The site on this protein-tyrosine-phosphatase from Percomorphaceae is a largely nonpolar surface with exposed strand edges and a charged rim. A binder has to cover the hydrocarbon while also finding partners for backbone groups that would otherwise hydrogen-bond to water. Every structure and binding effect described here is a computational prediction, not a measurement.

Target sequence: MISPPPPPPPPPQTLNSVTPHLDVEECSISLMPRNREKNRSMDVLPPDRSLAFLVTAEGEGSNYINAALADSFLRPAAFVVTPHPLPGTTTDFWRLLYDYGCTSVVMLNQLNQSNSAWPCLQYWPEPGLQQFGPMTVELLTRTADDDVIIRLFRVQNITRVREEHIMKIKYRFN

Starting minibinder: MSVVSFVDLALARLAWVFDRYDDSDDDDAYERALRRAIRPLRRRMREEFGDDAGPVLFVFPRRRRR

Here is the predicted structure of the unmutated complex.
């Protein structure tokens, strides 16, 4: 049996709680001057009430990332929705995954470096291992079929070595 | 359709899969279901926006089971 059919879209109030919206008055944190460079575009901003804040460690100056918490049908704050990372926010993206205990990332877009005002650059290590600030990220496996690539990563935070900071993350890419 | 509307559609489809397998031990079934949901969403995104839309990632916490 193939998977069940998709559910209908959620009601409008759920839409406000699960998606970024364009009401600039409700996005005041995203629009602060110090956070401006951390937004890929002004068209996709999280409302203040849905922001997914980074955990600020000693010596870290900013807890902002353009990312919103969203509910599933069964669980509040089950998802994080965030634009494709910029070169300047890639470290923050890996911090986000670690801070929220995230184990899966679904990426529907393709990488795009050429001729685009909004390049979507590779934000993961391939091959091997890369350090992103305090985050160590290592590609463990890569499995591909016709349309979908699944990558498994180990993610560690070197400033919190005494805790179980190792996470396995699966990506899906086309 | 708008980017926001597509994100809502995609989130609803992905949330359905996530919730159905939230307490499941069968990771292979979960991944197959997720793959089946992703393909039409990716196709729809290309049809509606091409490559120039502001792409959005959907990031999930650890499933409750295990």
């Amino acid at each position: 049996m193939i998977s069940p059919p998709p559910p209908p879209p959620p009601p409008p109030q759920t839409l406000n709680s699960v998606t970024p919206h364009l009401d600039v008055e409700e996005c005041s944190i995203s629009l602060m001057p110090r956070n401006r460079e951390k937004n890929r575009s002004m068209d996709v901003l999280p409302p203040d009430r849905s922001l997914a804040f980074l955990v600020t460690a000693e010596g870290e100056g900013s807890n902002y990332i353009n990312a919103a918490l969203a509910d599933s049908f069964l669980r509040p704050a089950a998802f994080v929705v965030t634009p494709h990372p910029l070169p300047g926010t890639t470290t923050d993206f890996w911090r986000l995954l670690y801070d929220y205990g995230c184990t899966s990332v679904v990426m529907l877009n393709q990488l795009n470096q050429s001729n685009s005002a909004w390049p979507c650059l590779q934000y993961w290590p391939e091959p091997g291992l890369q350090q992103f600030g305090p985050m160590t990220v290592e590609l463990l496996t890569r499995t591909a079929d016709d349309d979908v690539i699944i990558r498994l990563f180990r993610v560690q935070n070197i400033t919190r070595v005494r805790e179980e900071h190792i996470m396995k993350i699966k990506y899906r890419f086309n | 359709m708008s980017v926001v509307s597509f994100v809502d559609l995609a989130l609803a489809r992905l949330a359905w899969v996530f919730d159905r397998y939230d307490d499941s031990d069968d990771d292979d079934a979960y991944e197959r279901a997720l793959r089946r949901a992703i393909r039409p969403l990716r196709r729809r995104m290309r049809e509606e926006f091409g490559d120039d839309a502001g792409p959005v990632l959907f990031v999930f916490p650890r499933r409750r089971r295990r």

The binder lays two helices against the target and runs a strand between the target's V80–T82 and T103–V106 segments. Each mutant carries swaps in the binder and is compared with the incumbent, the best design so far.

The first mutant combines D22→W and P61→V, which, from what the model says, likely leave binding about the same. On the first helix, W22 trades a salt bridge with target R75 for simple contact, and binder D19 takes up the charge pairing. The pose shifts, with V61 leaving target A78 for the V80, L97, C102 and V105 pocket, where binder V59 sits in the incumbent. The starting design stays.

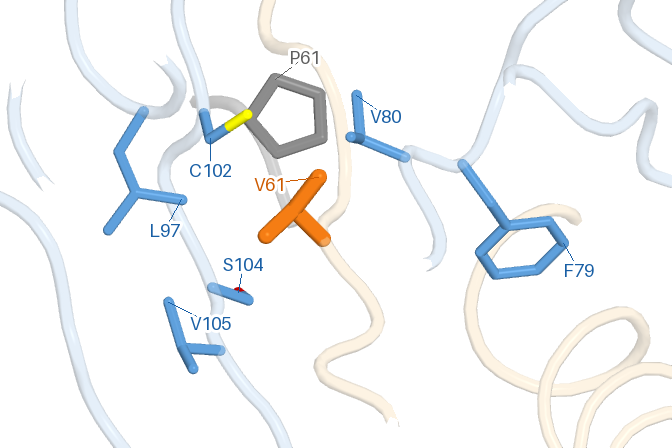
P61→V near target V80, L97, C102 and V105, with the old binder laid onto the new pose, the old side chain gray, the new one orange and target residues blue. Dashes in these pictures mark polar contacts in a single prediction; the description keeps to bonds found in a majority of the models.

In terms of binding, F58→M with R64→Y presumably makes the binder inferior to the incumbent. Strand residue M58 keeps its backbone hydrogen bond to target V106 and its contact with L108, but loses V81, perhaps because a slim chain covers less than a ring. Tail position 64 only grazes target R75 in either form.

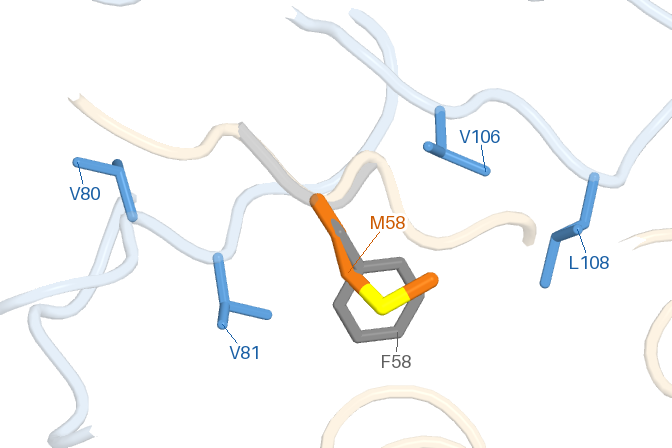
F58→M among target V80, V81, V106 and L108.

Under D8→L and A10→L, both in the first helix, predicted binding is worse. L8 still touches target T19 but cannot hydrogen-bond to it. L10 reaches target L108 as binder F6 loses it, so the added hydrocarbon may merely replace an existing contact.

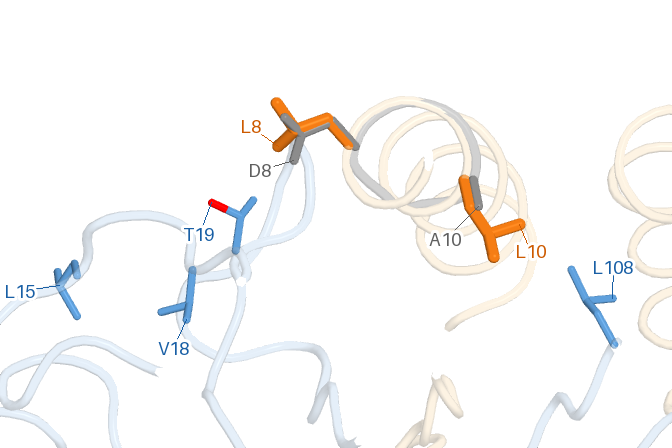
D8→L and A10→L with target L15, V18, T19 and L108.

The model suggests that R13→N with L57→I diminishes binding. Helix position 13 has no lasting partner before or after. On the strand, I57 retains the backbone bond to target T82 and picks up P83, but gives up P85, F93, V105 and M107. Branching closer to the backbone probably keeps it from filling leucine's pocket.

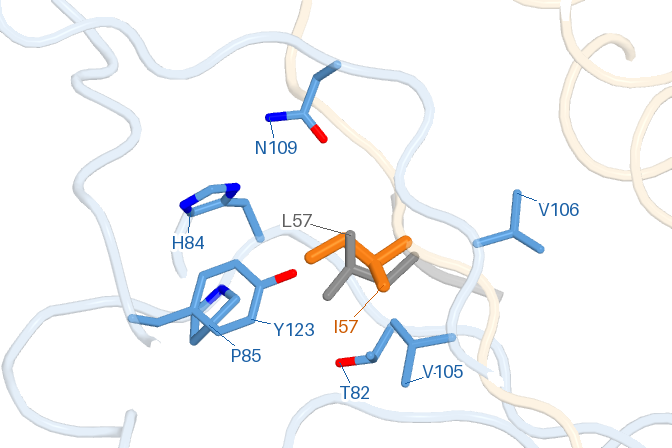
L57→I with target T82, H84, P85, V105 and Y123.

With F58→W and R64→G, the binder is presumably inferior to the incumbent. W58 abandons target V81 and L108 for the pocket lined by H84, F93, M107 and Y123, hydrogen-bonds to N109, and switches its backbone bond from V106 to T82. This is largely L57's territory, which suggests that the strand slips to accommodate the indole. G64 only brushes the target.

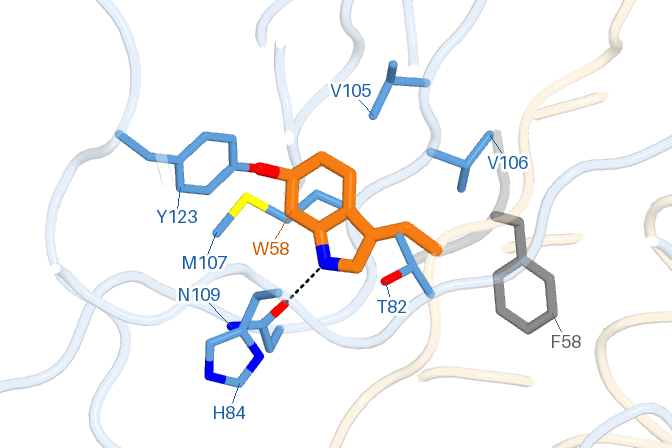
F58→W with target T82, H84, V106, M107, N109 and Y123.

Under R62→E, just past the strand, binding is predicted to be better. The residue stays against target T103, while its backbone hydrogen bond moves from G101 to R75. No salt bridge appears, but an acid may be more welcome than another arginine near target R75. This mutant becomes the incumbent.

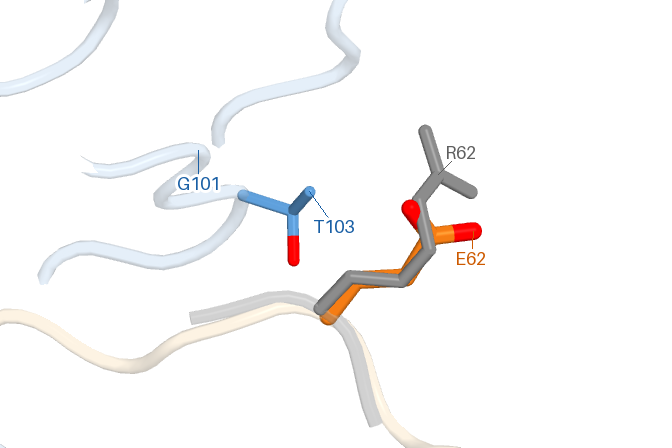
R62→E beside target G101 and T103.

According to the model, R35→A in the second helix likely has little effect on binding. Although R35 pairs with target D145 in the starting design, in the incumbent it only skims I150, and alanine only skims V148. There is apparently little to lose, and the swap is not kept.

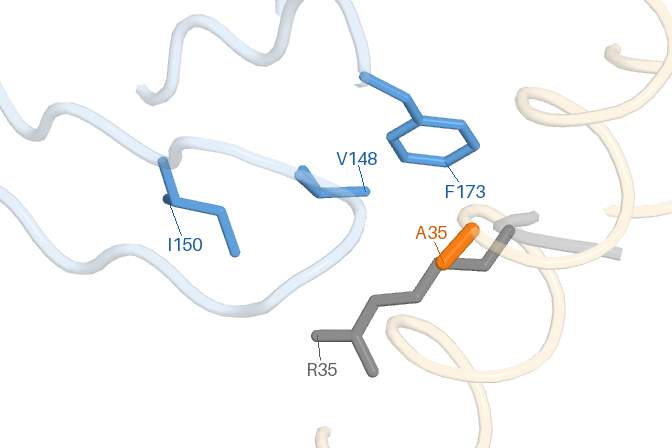
R35→A near target V148, I150 and F173.

F18→A together with R35→K presumably yields a poorer binder than the incumbent. K35 gains a salt bridge to target D145, but A18 in the first helix loses the ring's contact with R75 and most of that with F79. Binder E62 and R64 also let go of R75. Since position 35 tolerates alanine, the missing ring is the likelier cause.

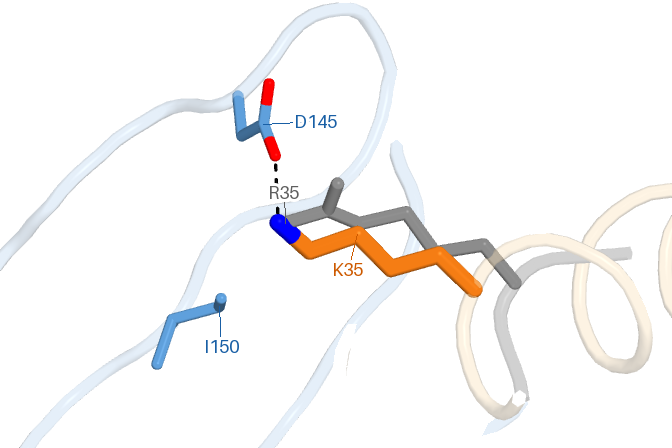
R35→K with target D145 and I150.

Under E31→Y and R64→H, computed binding is worse. In the second helix, Y31 still touches target K170 but forfeits the salt bridge. H64 replaces a like-charge approach to target R75 with a hydrogen bond. That looks helpful, so the lost ion pair is the more plausible cost.

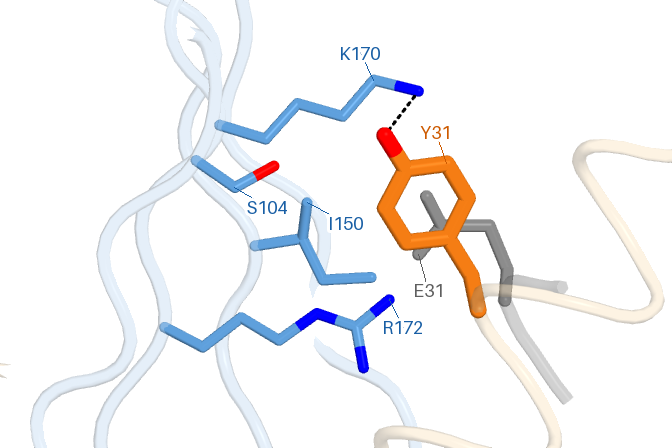
E31→Y with target S104, I150, K170 and R172.

From what the model says, R13→Q with D51→E likely leaves binding where it was. Q13 gives up contact with target P11 and only brushes the neighboring prolines, while loop residue 51 loses a faint touch on N112. Both positions seem peripheral, and neither swap is kept.

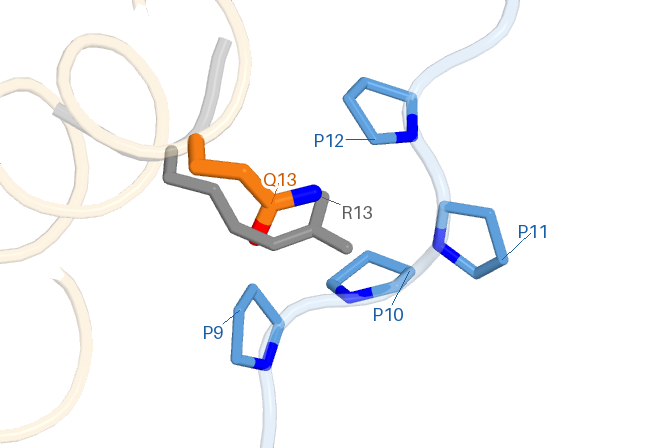
R13→Q beside target P9, P10, P11 and P12.

R13→K alone presumably puts the binder on par with the incumbent, which stays. Lysine preserves the charge but loses target P11, further evidence that this contact is worth little.

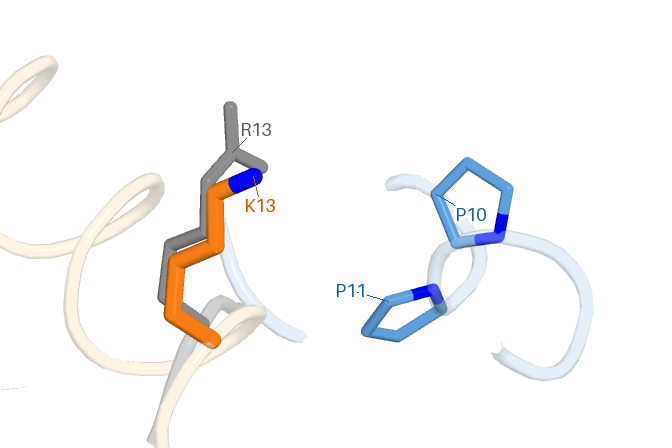
R13→K near target P10 and P11.

Under V7→T and V59→L, modelled binding is better. Position 7 hardly meets target V81 either way. Strand residue L59 keeps the backbone bond to target V80 and valine's contacts with V80, L97, C102 and V105, and extends to T82, F93 and L96. Fuller occupation of this nonpolar pocket is a plausible explanation, though neither swap is tried alone. Both enter the incumbent.

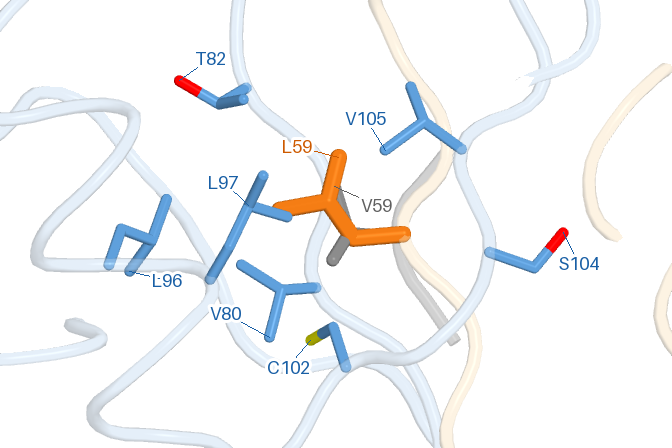
V59→L among target V80, T82, L96, L97, C102 and V105.

The model indicates that R42→E likely makes little difference to binding. This second-helix residue leaves target N174 and lies loosely by L108 and Q110. Elsewhere, binder E31 loses a salt bridge to target R172 and binder D52 gains a hydrogen bond to N112, changes that may offset each other. The incumbent stands.

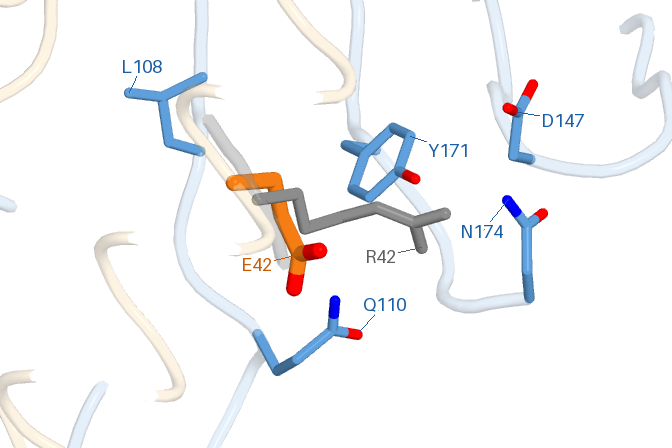
R42→E with target L108, Q110 and N174.

For binding, R20→E with I38→F presumably leaves the binder far inferior to the incumbent. Position 20 has no regular partner in either form. F38, in the second helix, keeps target V106, L108 and R172 and adds V148 and Y171, but binder L11 and A15 lose target A70 and F73. The ring may be too bulky for both helices to seat properly, although the charge reversal could also contribute.

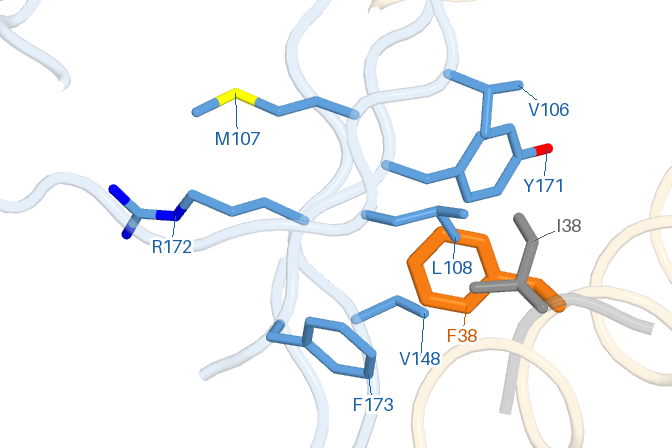
I38→F with target V106, L108, V148, Y171 and R172.

Under D19→N, predicted binding is essentially unaffected, and the swap is not adopted. The aspartate, on the first helix, hydrogen-bonds to target S72 and the backbone of F73 and L74, whereas asparagine merely rests against L74. The contacts do not explain why losing those bonds costs so little.

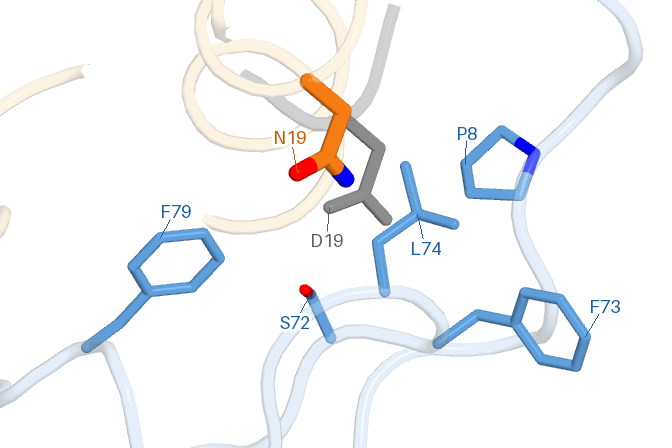
D19→N beside target S72, F73 and L74.

By the model's account, A15→N with L59→D likely diminishes binding greatly. No reliable pose emerges, so the new contacts are unknown. In the incumbent, A15 fits against target S72, F73 and F79, and L59 fills a nonpolar pocket. Burying a carboxylate there should be costly, and asparagine may crowd alanine's space, so either could be responsible.

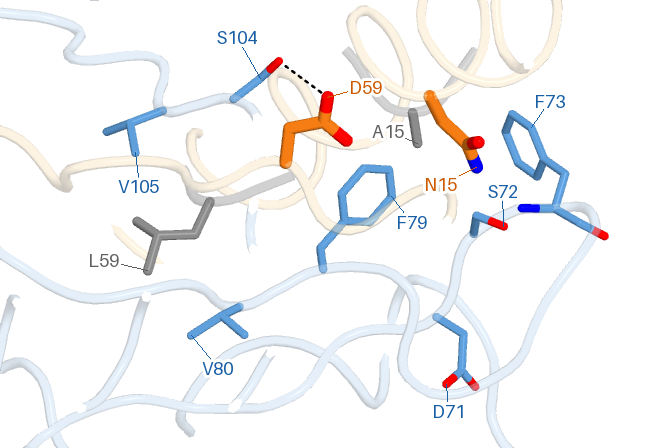
L59→D and A15→N with target S72, F73, F79, V80 and V105.

F60→K presumably makes the binder inferior to the incumbent. The strand's backbone bonds to target T103 and S104 survive, but side-chain contact with F79 and V106 disappears. A charged, flexible chain appears to be a poor cover for this nonpolar patch.

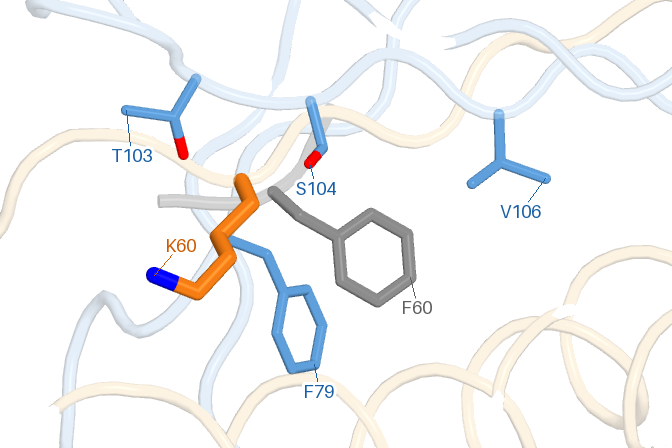
F60→K with target F79, T103, S104 and V106.

Under V4→A, near the binder's N-terminus, binding is expected to be about the same. Valine only grazes target D43, while alanine settles against T19. This small rearrangement at the edge is not carried forward.

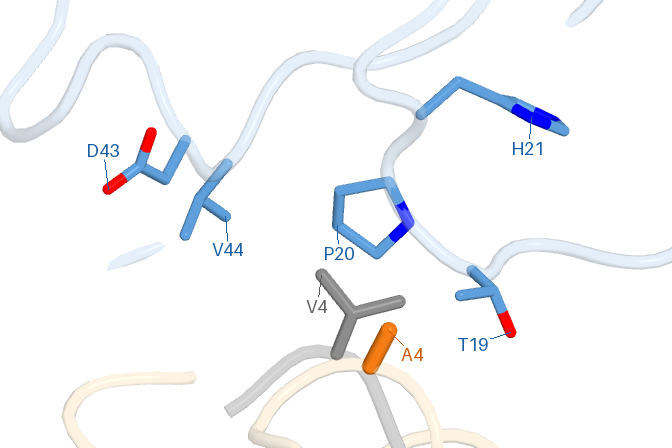
V4→A near target T19, P20 and D43.

From what the model says, G54→E with F60→L likely enhances binding. In the loop before the strand, E54 gains contact with target V44, where glycine only brushed W118. L60 preserves phenylalanine's contacts with target F79 and V106 and the backbone bonds to T103 and S104. Together with the lysine result, this suggests that position 60 needs hydrocarbon but not necessarily a ring. The credit cannot be divided, and both swaps are kept.

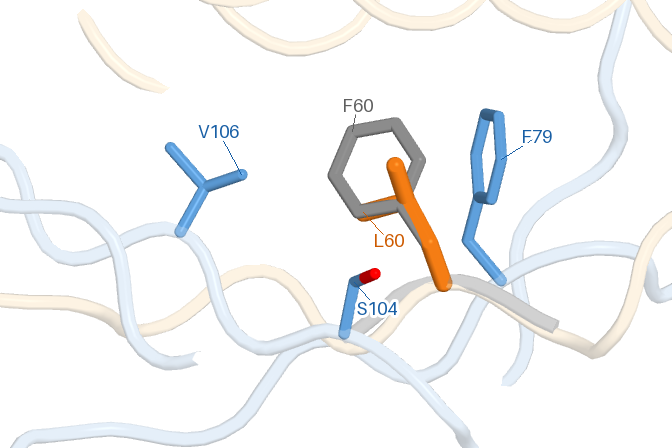
F60→L with target F79, S104 and V106.

The best design overall therefore carries V7→T, G54→E, V59→L, F60→L and R62→E. It has a confidently modelled interface and is predicted to bind far better than the starting design.

Final sequence: MSVVSFTDLALARLAWVFDRYDDSDDDDAYERALRRAIRPLRRRMREEFGDDAEPVLFLLPERRRR

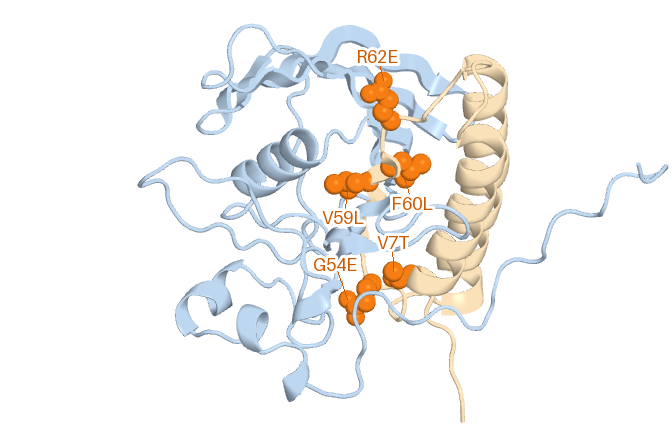
The final complex, with the target pale blue, the binder pale orange and side chains that differ from the start shown as orange spheres.

The predictions favor a binder strand that hydrogen-bonds to both target edges and fills the neighboring pockets with well-fitted nonpolar side chains. That means leucine at 57 toward target F93, M107 and Y123, phenylalanine at 58 against L108, leucine at 59 toward L96 and L97, and a hydrophobe such as leucine at 60 over F79 and V106.

On the helices, they favor keeping alanine at 15 and phenylalanine at 18 against target F79, isoleucine at 38 over V106 and L108, and an acid at 31 for K170, though these preferences all come from paired swaps. Glutamate at 62, near target R75, is the one gain shown in isolation. Binder positions 4, 13, 19, 35 and 42 tolerate the single swaps tried. The changes to avoid are charge at 59 or 60, β-branching at 57, and extra bulk at 38 or 58, where new contacts do not bring better predicted binding.